# An antibody against a loop, strand and helix surface of a Nostocales ATPase

This site on the chromosome segregation ATPase from Nostocales mixes hydrophobic side chains with charged groups and exposed backbone, spread over a proline-rich loop, strands and helices. An antibody has to cover the greasy parts while giving partners to the polar groups it takes away from water. The structures here are predictions, and every outcome is calculated from them rather than measured.

Target sequence: MPDTSTLEPLQNMPPLQQDEPSFPLPTTGNWYLLNVRSKKRESFLKYLNLAIAQHNLQEVILEVQIPQDKVYEDIVLVNLSNFNIANSELKKVEHFQSIQRKPLSLQQVSRMIRTE

Starting antibody Fv: VH: QVQLVESGGGVVRPGRSLRLSCAASGFTFYTHAMNWVRQAPGKGLEWVAYITNILGRIYYRDSVKGRFTISRDDSKNTLYLQMNSLRTEDTAVYYCARTSPLFTPEVVSYRVMDVWGLGTTVTVSS VL: DIVMTQSPLSLSVTPGEPASISCRSSQSLLYNGRYNFLDWYLQKPGHSPQLLIYLASNRFSGVPDRFSGSGSGTEYTLKISRVEAEDVGVYYCMQSFQLPYTFGQGTKLEIK

This is the structural model for those sequences.
Amino acid sequence: MPDTSTLEPLQNMPPLQQDEPSFPLPTTGNWYLLNVRSKKRESFLKYLNLAIAQHNLQEVILEVQIPQDKVYEDIVLVNLSNFNIANSELKKVEHFQSIQRKPLSLQQVSRMIRTE
Amino acid sequence: QVQLVESGGGVVRPGRSLRLSCAASGFTFYTHAMNWVRQAPGKGLEWVAYITNILGRIYYRDSVKGRFTISRDDSKNTLYLQMNSLRTEDTAVYYCARTSPLFTPEVVSYRVMDVWGLGTTVTVSS
Amino acid sequence: DIVMTQSPLSLSVTPGEPASISCRSSQSLLYNGRYNFLDWYLQKPGHSPQLLIYLASNRFSGVPDRFSGSGSGTEYTLKISRVEAEDVGVYYCMQSFQLPYTFGQGTKLEIK
Repeated sequence: MPDTSTLEPLQNMPPLQQDEPSFPLPTTGNWYLLNVRSKKRESFLKYLNLAIAQHNLQEVILEVQIPQDKVYEDIVLVNLSNFNIANSELKKVEHFQSIQRKPLSLQQVSRMIRTE
Repeated sequence: QVQLVESGGGVVRPGRSLRLSCAASGFTFYTHAMNWVRQAPGKGLEWVAYITNILGRIYYRDSVKGRFTISRDDSKNTLYLQMNSLRTEDTAVYYCARTSPLFTPEVVSYRVMDVWGLGTTVTVSS
Repeated sequence: DIVMTQSPLSLSVTPGEPASISCRSSQSLLYNGRYNFLDWYLQKPGHSPQLLIYLASNRFSGVPDRFSGSGSGTEYTLKISRVEAEDVGVYYCMQSFQLPYTFGQGTKLEIK
């Protein structure tokens, strides 16, 4: 019976996050504005979660936030480590409409996420 | 009124199970990450588990991994903690706590437990 | 896990006098050279905890200005400039730098 604990091949993969110690730290990717189909935001988020799990996008789509103001009811904020990889996968998610290529500033994100 | 109310605590023998619930009201539940924090009688606070909003990522303290399951039902505005294989050292008041991002001019996203529930008591004794 | 150590564990203060509580972490809580991920909570008798101070020095909404926080890296201090009767309870520091979140042992503040 071979001992495989020391024989795994090395791969040049995106770093795997060791989830347990580091999630609450500030997110390191860029924030982008994502538009969803009218009144379908909750449904979109369900399909987004399925796509992240099915396509192992945990290291690409780092965080998702929802603006609190109802004027942004069809907007989702996403923190991405790689826009091109994320965009190619996000386009496949049901109810996706568009994502702006220009990242939001931290000030813009703060104003949209702020709870009151 | 922003409010969190825990229920489901009780007295059980070691090895048994309990399911805690935390009912949220007065805020948009699905936009907030949630925590369970416990306090043994006469002792300090101990973080137990965390579930993010939207992406649903889950984290546990080591001593409860494999025994406890945190979950949320956003349609019911409710957070859950399924506690299996309970031990006497799990005896505590269990609080649920809401995580909110707080902002200063220089910080966009860090997280604090800004709203806590009333607590529910779990007693595990032979 | 990051160990948080508070001192003193018990404090008896005459009303109107200052109080000071120390908190030390087993590793630095300083992020990006700027932010100290250390929070302070108060648990009044018979109540659940409430947030007082976040990021070492920022008062949470509704917290009186007699409360102030300071410190960096591994050492932090909560000060109350003039203790009032409503300030009695147990004070906890907590690191929010990494999971698992960890609390200090608590400092019980009493009036005398």

Numbering runs sequentially along each chain, with no antibody scheme. Each trial is compared with the baseline, meaning the best design so far.

## The heavy-chain loops along the strand

Trial 1 makes heavy-chain Asn53→Phe + Tyr59→Asn in CDR-H2. Asn53 grazes target Val64 and Gln65, while Tyr59 rests on target Glu20 and Phe23. The pair is computed to be unfavorable. The variant cannot be placed reliably on the target, so there are no contacts to explain why.

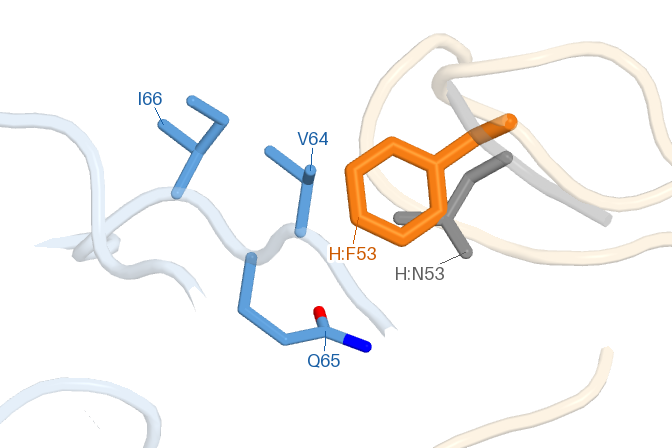
Heavy-chain Asn53→Phe overlaid on the baseline pose, with the old side chain gray, the new one orange, and target Val64, Gln65 and Ile66 blue. Each close-up shows one of several predicted models, with close polar atoms joined by dashes; the description keeps to bonds found in a majority of the models.

Trial 2 is heavy-chain Thr52→Ser + Ser109→Tyr. Thr52 has no lasting contact, and Ser109, in CDR-H3, only brushes target Pro26 and Glu63. This is computed to be favorable, and both swaps enter the baseline. In a shifted pose, Tyr109 lies against target Trp31 and Glu63 and hydrogen-bonds to Glu63 and Gln65. Ser52 still makes no steady contact, so the gain probably comes from the tyrosine spanning a gap that serine cannot.

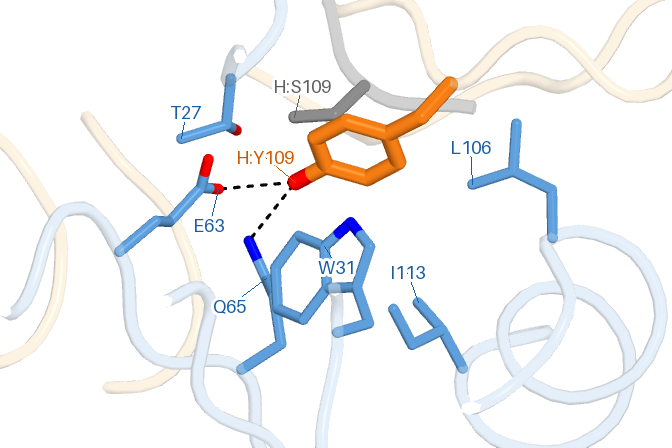
Heavy-chain Ser109→Tyr among target Trp31, Glu63 and Gln65.

In trial 3, heavy-chain Val107→Asp + Arg111→Glu replaces a valine lying on target Leu106 and Gln107 and an arginine salt-bridged to target Glu63. The result is computed to be strongly unfavorable. The antibody moves, Asp107 meets target Gln107 and Ser110, and Glu111 scarcely reaches target Pro24. Heavy-chain Tyr109 also loses hold of Glu63. Putting an acid where that glutamate had a positive partner is the likeliest cause.

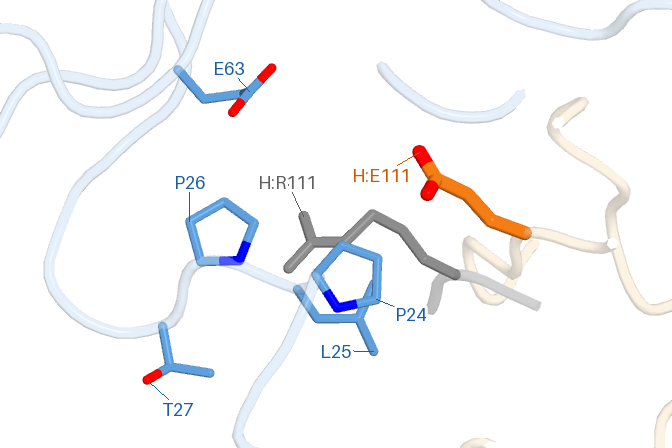
Heavy-chain Arg111→Glu beside target Pro24, Leu25 and Glu63.

Trial 4 combines heavy-chain Arg57→Lys + light-chain Leu99→Arg. Arg57 hydrogen-bonds to the backbone of target Gln58, Ile61 and Leu62, and Leu99 sits on target Phe23. The combination is computed to be unfavorable. The pose changes, leaving Lys57 just touching target Leu62 and Arg99 just touching target Glu20. Lysine keeps the charge but probably cannot bridge several carbonyls as a guanidinium does, and the lost leucine packing may add to the cost.

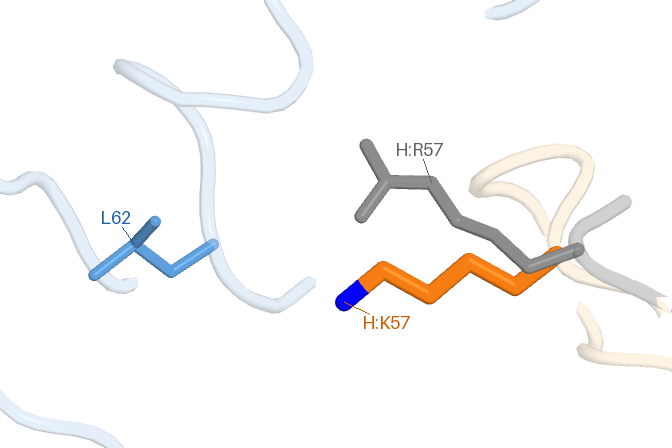
Heavy-chain Arg57→Lys near target Leu62, with the baseline overlaid on the new pose.

Trial 5 brings heavy-chain Pro101→Leu + light-chain Phe97→Leu. The proline leans on target Ile113, and the phenylalanine skims target Leu25. The swaps are computed to be favorable, and both carry forward. Leu101 now lies against target Gln65, while Leu97 remains marginal. As the antibody resettles, heavy-chain Arg57 and Tyr59 pick up target Pro21, and heavy-chain Tyr109 gains target Pro26 but loses its bond to Gln65. The benefit may lie in this overall seating, which cannot be assigned to either swap.

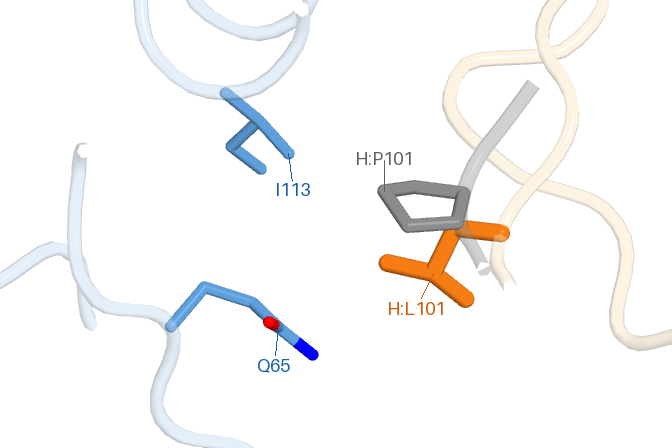
Heavy-chain Pro101→Leu with target Gln65 and Ile113.

## The proline-rich loop and the neighboring strand

Trial 6 is heavy-chain Tyr59→Val + Pro105→Asn. Tyr59 covers target Glu20, Pro21 and Phe23 and bonds to the Pro21 backbone, whereas Pro105 has no steady partner. The change is computed to be about neutral, so the baseline stays. Val59 keeps only Phe23, and Asn105 remains free. In the altered pose, heavy-chain Arg111 and light-chain Leu97 gain hydrogen bonds to the backbone of target Leu25, which may offset the losses.

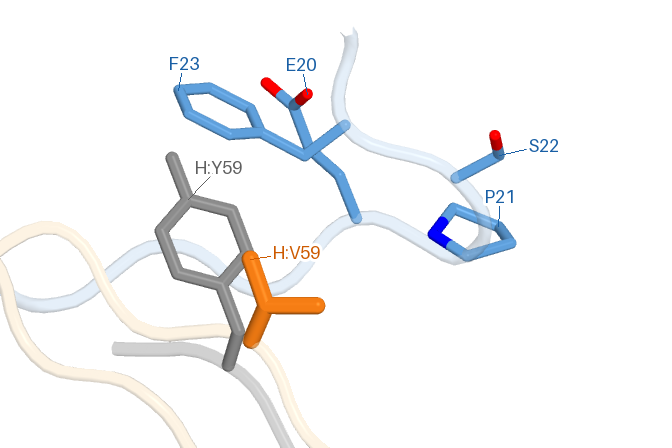
Heavy-chain Tyr59→Val alongside target Glu20, Pro21, Ser22 and Phe23.

Trial 7 makes heavy-chain Thr31→His + Leu55→Lys. Thr31 lightly touches target Gln65, Ile66 and Gln68, and Leu55 lies across target Glu63 and Val64. This pair is computed to be markedly unfavorable. His31 settles on Ile66, but Lys55 leaves the strand and only grazes target Asn49, forming no salt bridge with Glu63. The pose shifts, and heavy-chain Ile54, Arg57 and Tyr109 lose contacts. The strand seems to need nonpolar cover here despite its nearby charge.

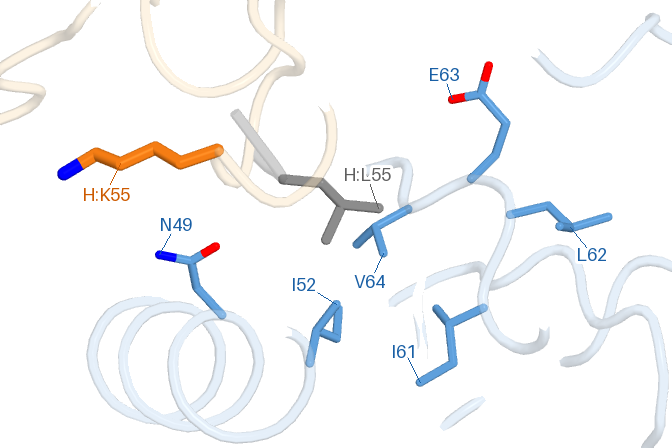
Heavy-chain Leu55→Lys with target Asn49, Glu63 and Val64.

Trial 8 turns to light-chain Tyr31→Arg + Leu99→Val. Tyr31 rests on target Leu25 and Thr27 and hydrogen-bonds to the latter, while Leu99 contacts target Phe23. The variant is computed to be unfavorable. Val99 still reaches Phe23, and Arg31 keeps Leu25 but gives up Thr27. That loss may be the cost, although light-chain Tyr35 now touches Thr27 and the shorter valine could also matter.

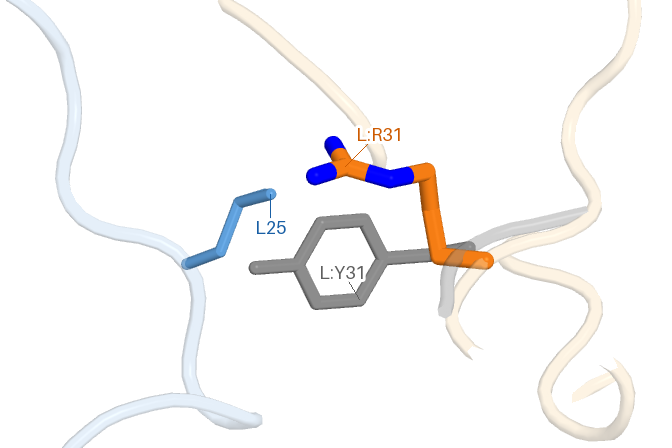
Light-chain Tyr31→Arg near target Leu25, with the baseline overlaid on the new pose.

In trial 9, the swaps are heavy-chain Thr31→Ile + Arg111→Asn. Thr31 has only its glancing contacts, while Arg111 lies on target Phe23 and Pro24, bonds to the Pro24 backbone and pairs with Glu63. The effect is computed to be strongly unfavorable. Ile31 stays peripheral, Asn111 finds no steady partner, and the antibody shifts. The arginine ties the target's loop to its strand, and asparagine is presumably too short for that, as well as uncharged.

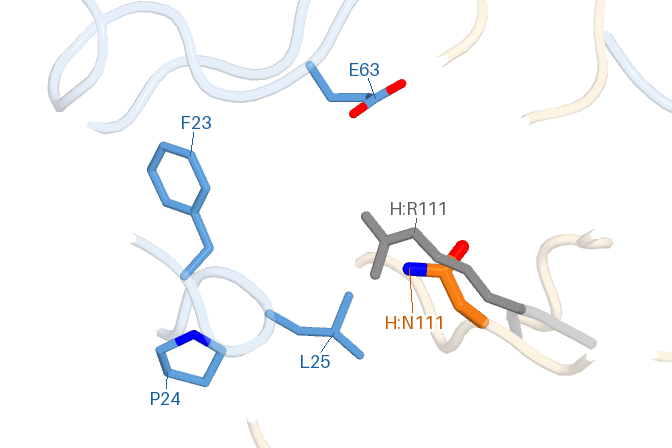
Heavy-chain Arg111→Asn among target Phe23, Pro24, Leu25 and Glu63.

## CDR-H3 and the C-terminal helix

Trial 10 is heavy-chain Phe103→Leu + Val108→Phe. Phe103 sits on target Ser110 and Ile113, and Val108 brushes target Leu106. Together they are computed to be sharply unfavorable. Leu103 retains only Ser110, Phe108 lands on target Pro26 and Thr27, and in the shifted pose heavy-chain Leu101 loses target Gln65. Either thinner coverage of the helix or new bulk against the loop could be responsible.

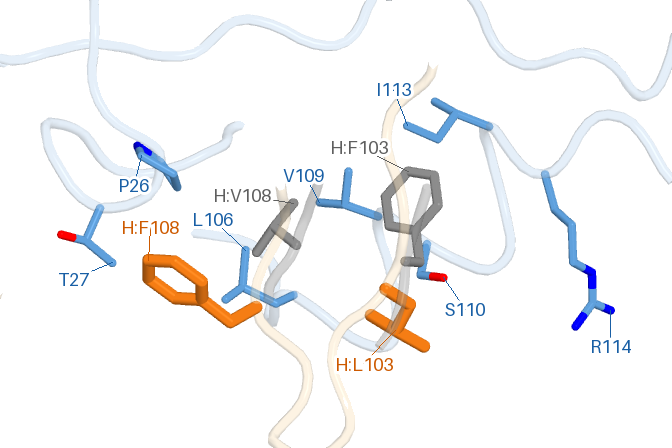
Heavy-chain Phe103→Leu + Val108→Phe with target Pro26, Thr27, Leu106, Ser110 and Ile113.

Trial 11 makes heavy-chain Val107→Asp + Tyr110→Ser, at two positions with no stable target contact in this baseline. The pair is computed to be favorable and becomes the new baseline. Asp107 nestles against target Leu106 and hydrogen-bonds to its backbone, while heavy-chain Ser110 skims target Pro26. Heavy-chain Tyr109 loses its bond to target Glu63. A carboxylate suits the free backbone amides often found where a helix begins, which may explain the gain, though removing the tyrosine could help too. The result also points to Arg111→Glu as the main liability in trial 3.

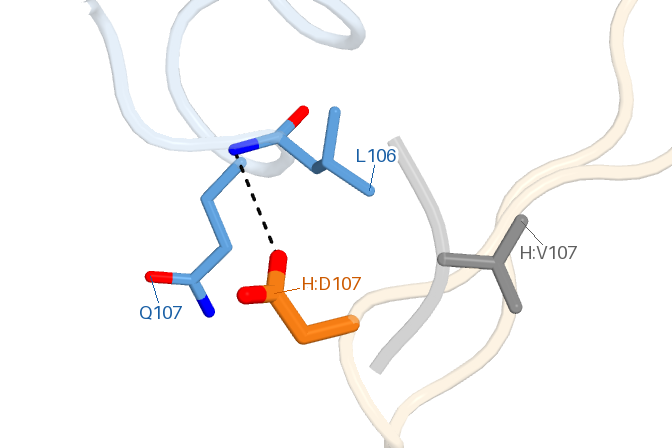
Heavy-chain Val107→Asp beside target Leu106 and Gln107, with the earlier design overlaid on the new pose.

Trial 12 pairs heavy-chain Ile58→Thr + Phe103→Asn. Ile58 just reaches target Glu20, and Phe103 now spans target Leu106, Val109, Ser110 and Ile113. This is computed to be strongly unfavorable. With the pose altered, Thr58 has no steady contact, and Asn103 bonds to target Ser110 and touches Arg114. That hydrogen bond appears to be poor compensation for uncovering the helix's hydrophobic face.

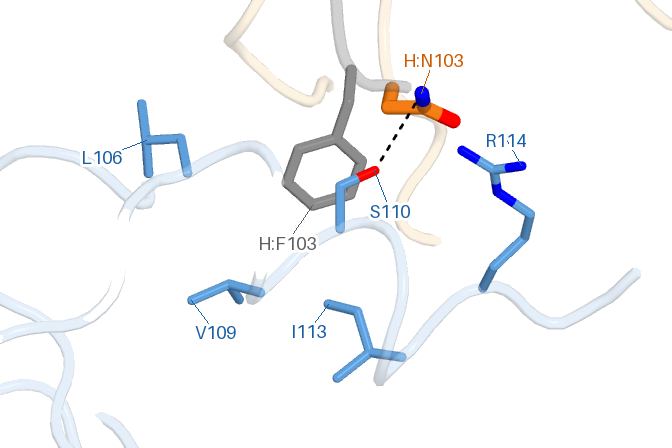
Heavy-chain Phe103→Asn with target Leu106, Val109, Ser110, Ile113 and Arg114.

## Across the loop and strand faces

Trial 13 is heavy-chain Ile58→His + light-chain Tyr101→Phe. The isoleucine grazes target Glu20, and the tyrosine lies against target Phe23. The outcome is computed to be essentially neutral, and neither swap is kept. His58 hydrogen-bonds to Glu20, and Phe101 preserves the ring contact. The hydroxyl looks dispensable, and a bond to a loop glutamate may gain little over what water already offers.

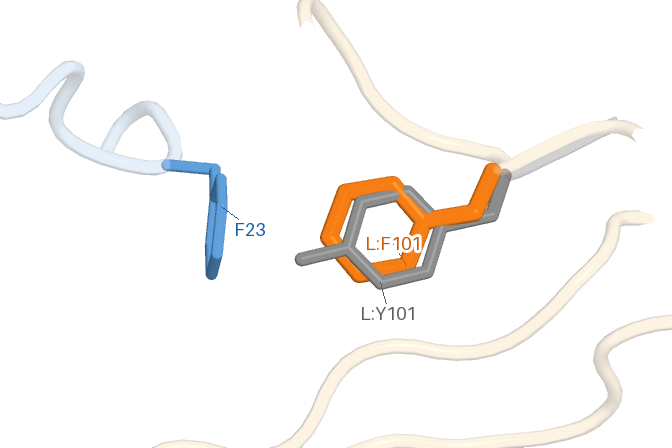
Light-chain Tyr101→Phe next to target Phe23.

Trial 14 makes heavy-chain Ile54→Leu + Asp107→Ser. Ile54 fits among target Leu45, Val64 and Ile66, with its backbone bonded to target Asn49, and Asp107 holds the backbone of target Leu106. The variant is computed to be heavily unfavorable. Leu54 loses Leu45 but keeps the rest, and Ser107 touches Leu106 without the hydrogen bond. Heavy-chain Arg57 also loses packing. Both the moved branch and the missing carboxylate may matter, and this trial cannot separate them.

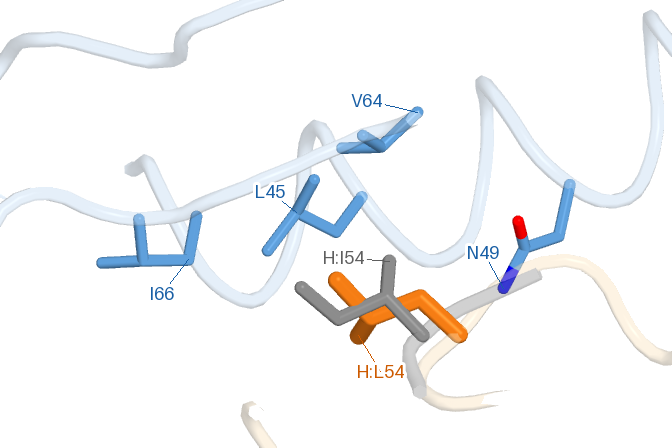
Heavy-chain Ile54→Leu among target Leu45, Asn49, Val64 and Ile66.

Trial 15 combines heavy-chain Arg111→Met + light-chain Tyr31→Phe. Arg111 engages target Phe23, the Pro24 backbone and Glu63, while Tyr31 covers target Leu25 and Thr27. These swaps are computed to be strongly unfavorable. The antibody shifts, Met111 only brushes target Leu25 and Glu63, and Phe31 moves to target Pro26 and Thr28. Methionine offers length without charge or hydrogen-bond donors, which suggests that reach alone is insufficient.

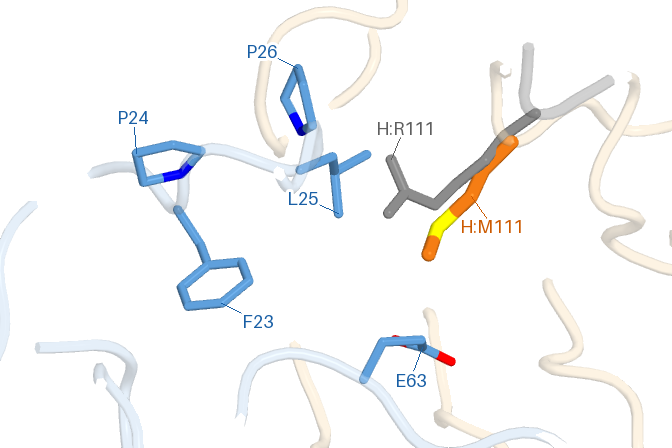
Heavy-chain Arg111→Met with target Phe23, Pro24, Leu25 and Glu63.

## The whole interface

The best design is that of trial 11, computed to be far more favorable than the start. It carries heavy-chain Thr52→Ser + Pro101→Leu + Val107→Asp + Ser109→Tyr + Tyr110→Ser and light-chain Phe97→Leu, and its interface is predicted with confidence.

Final sequence: VH: QVQLVESGGGVVRPGRSLRLSCAASGFTFYTHAMNWVRQAPGKGLEWVAYISNILGRIYYRDSVKGRFTISRDDSKNTLYLQMNSLRTEDTAVYYCARTSLLFTPEDVYSRVMDVWGLGTTVTVSS VL: DIVMTQSPLSLSVTPGEPASISCRSSQSLLYNGRYNFLDWYLQKPGHSPQLLIYLASNRFSGVPDRFSGSGSGTEYTLKISRVEAEDVGVYYCMQSLQLPYTFGQGTKLEIK

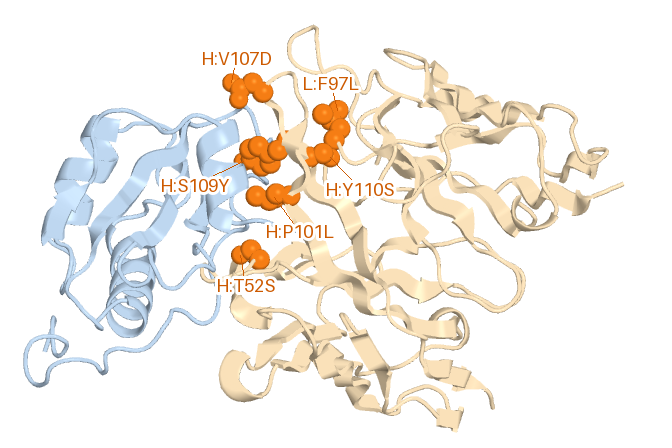
The final complex, with the target pale blue, the antibody pale orange and the side chains that differ from the start as orange spheres.

Because the swaps come in pairs, preferences at single positions are inferences. The predictions most consistently favor arginine at heavy-chain 111, linking target Glu63 to the proline-rich loop, and phenylalanine at heavy-chain 103 over the C-terminal helix. Along the strand they favor nonpolar heavy-chain Ile54 and Leu55, with Arg57 serving the target's backbone carbonyls. They also favor heavy-chain Tyr109 against target Trp31, heavy-chain Asp107 at the backbone of target Leu106 and, less certainly, heavy-chain Leu101 and light-chain Tyr31 and Leu99.

Light-chain 101 appears to tolerate losing its hydroxyl, and heavy-chain 59 can apparently take valine. The predictions argue against neutralizing or reversing the charge facing target Glu63, shrinking the ring on the helix, placing charges on the leucine contacts, and assuming that lysine can stand in for arginine or leucine for isoleucine.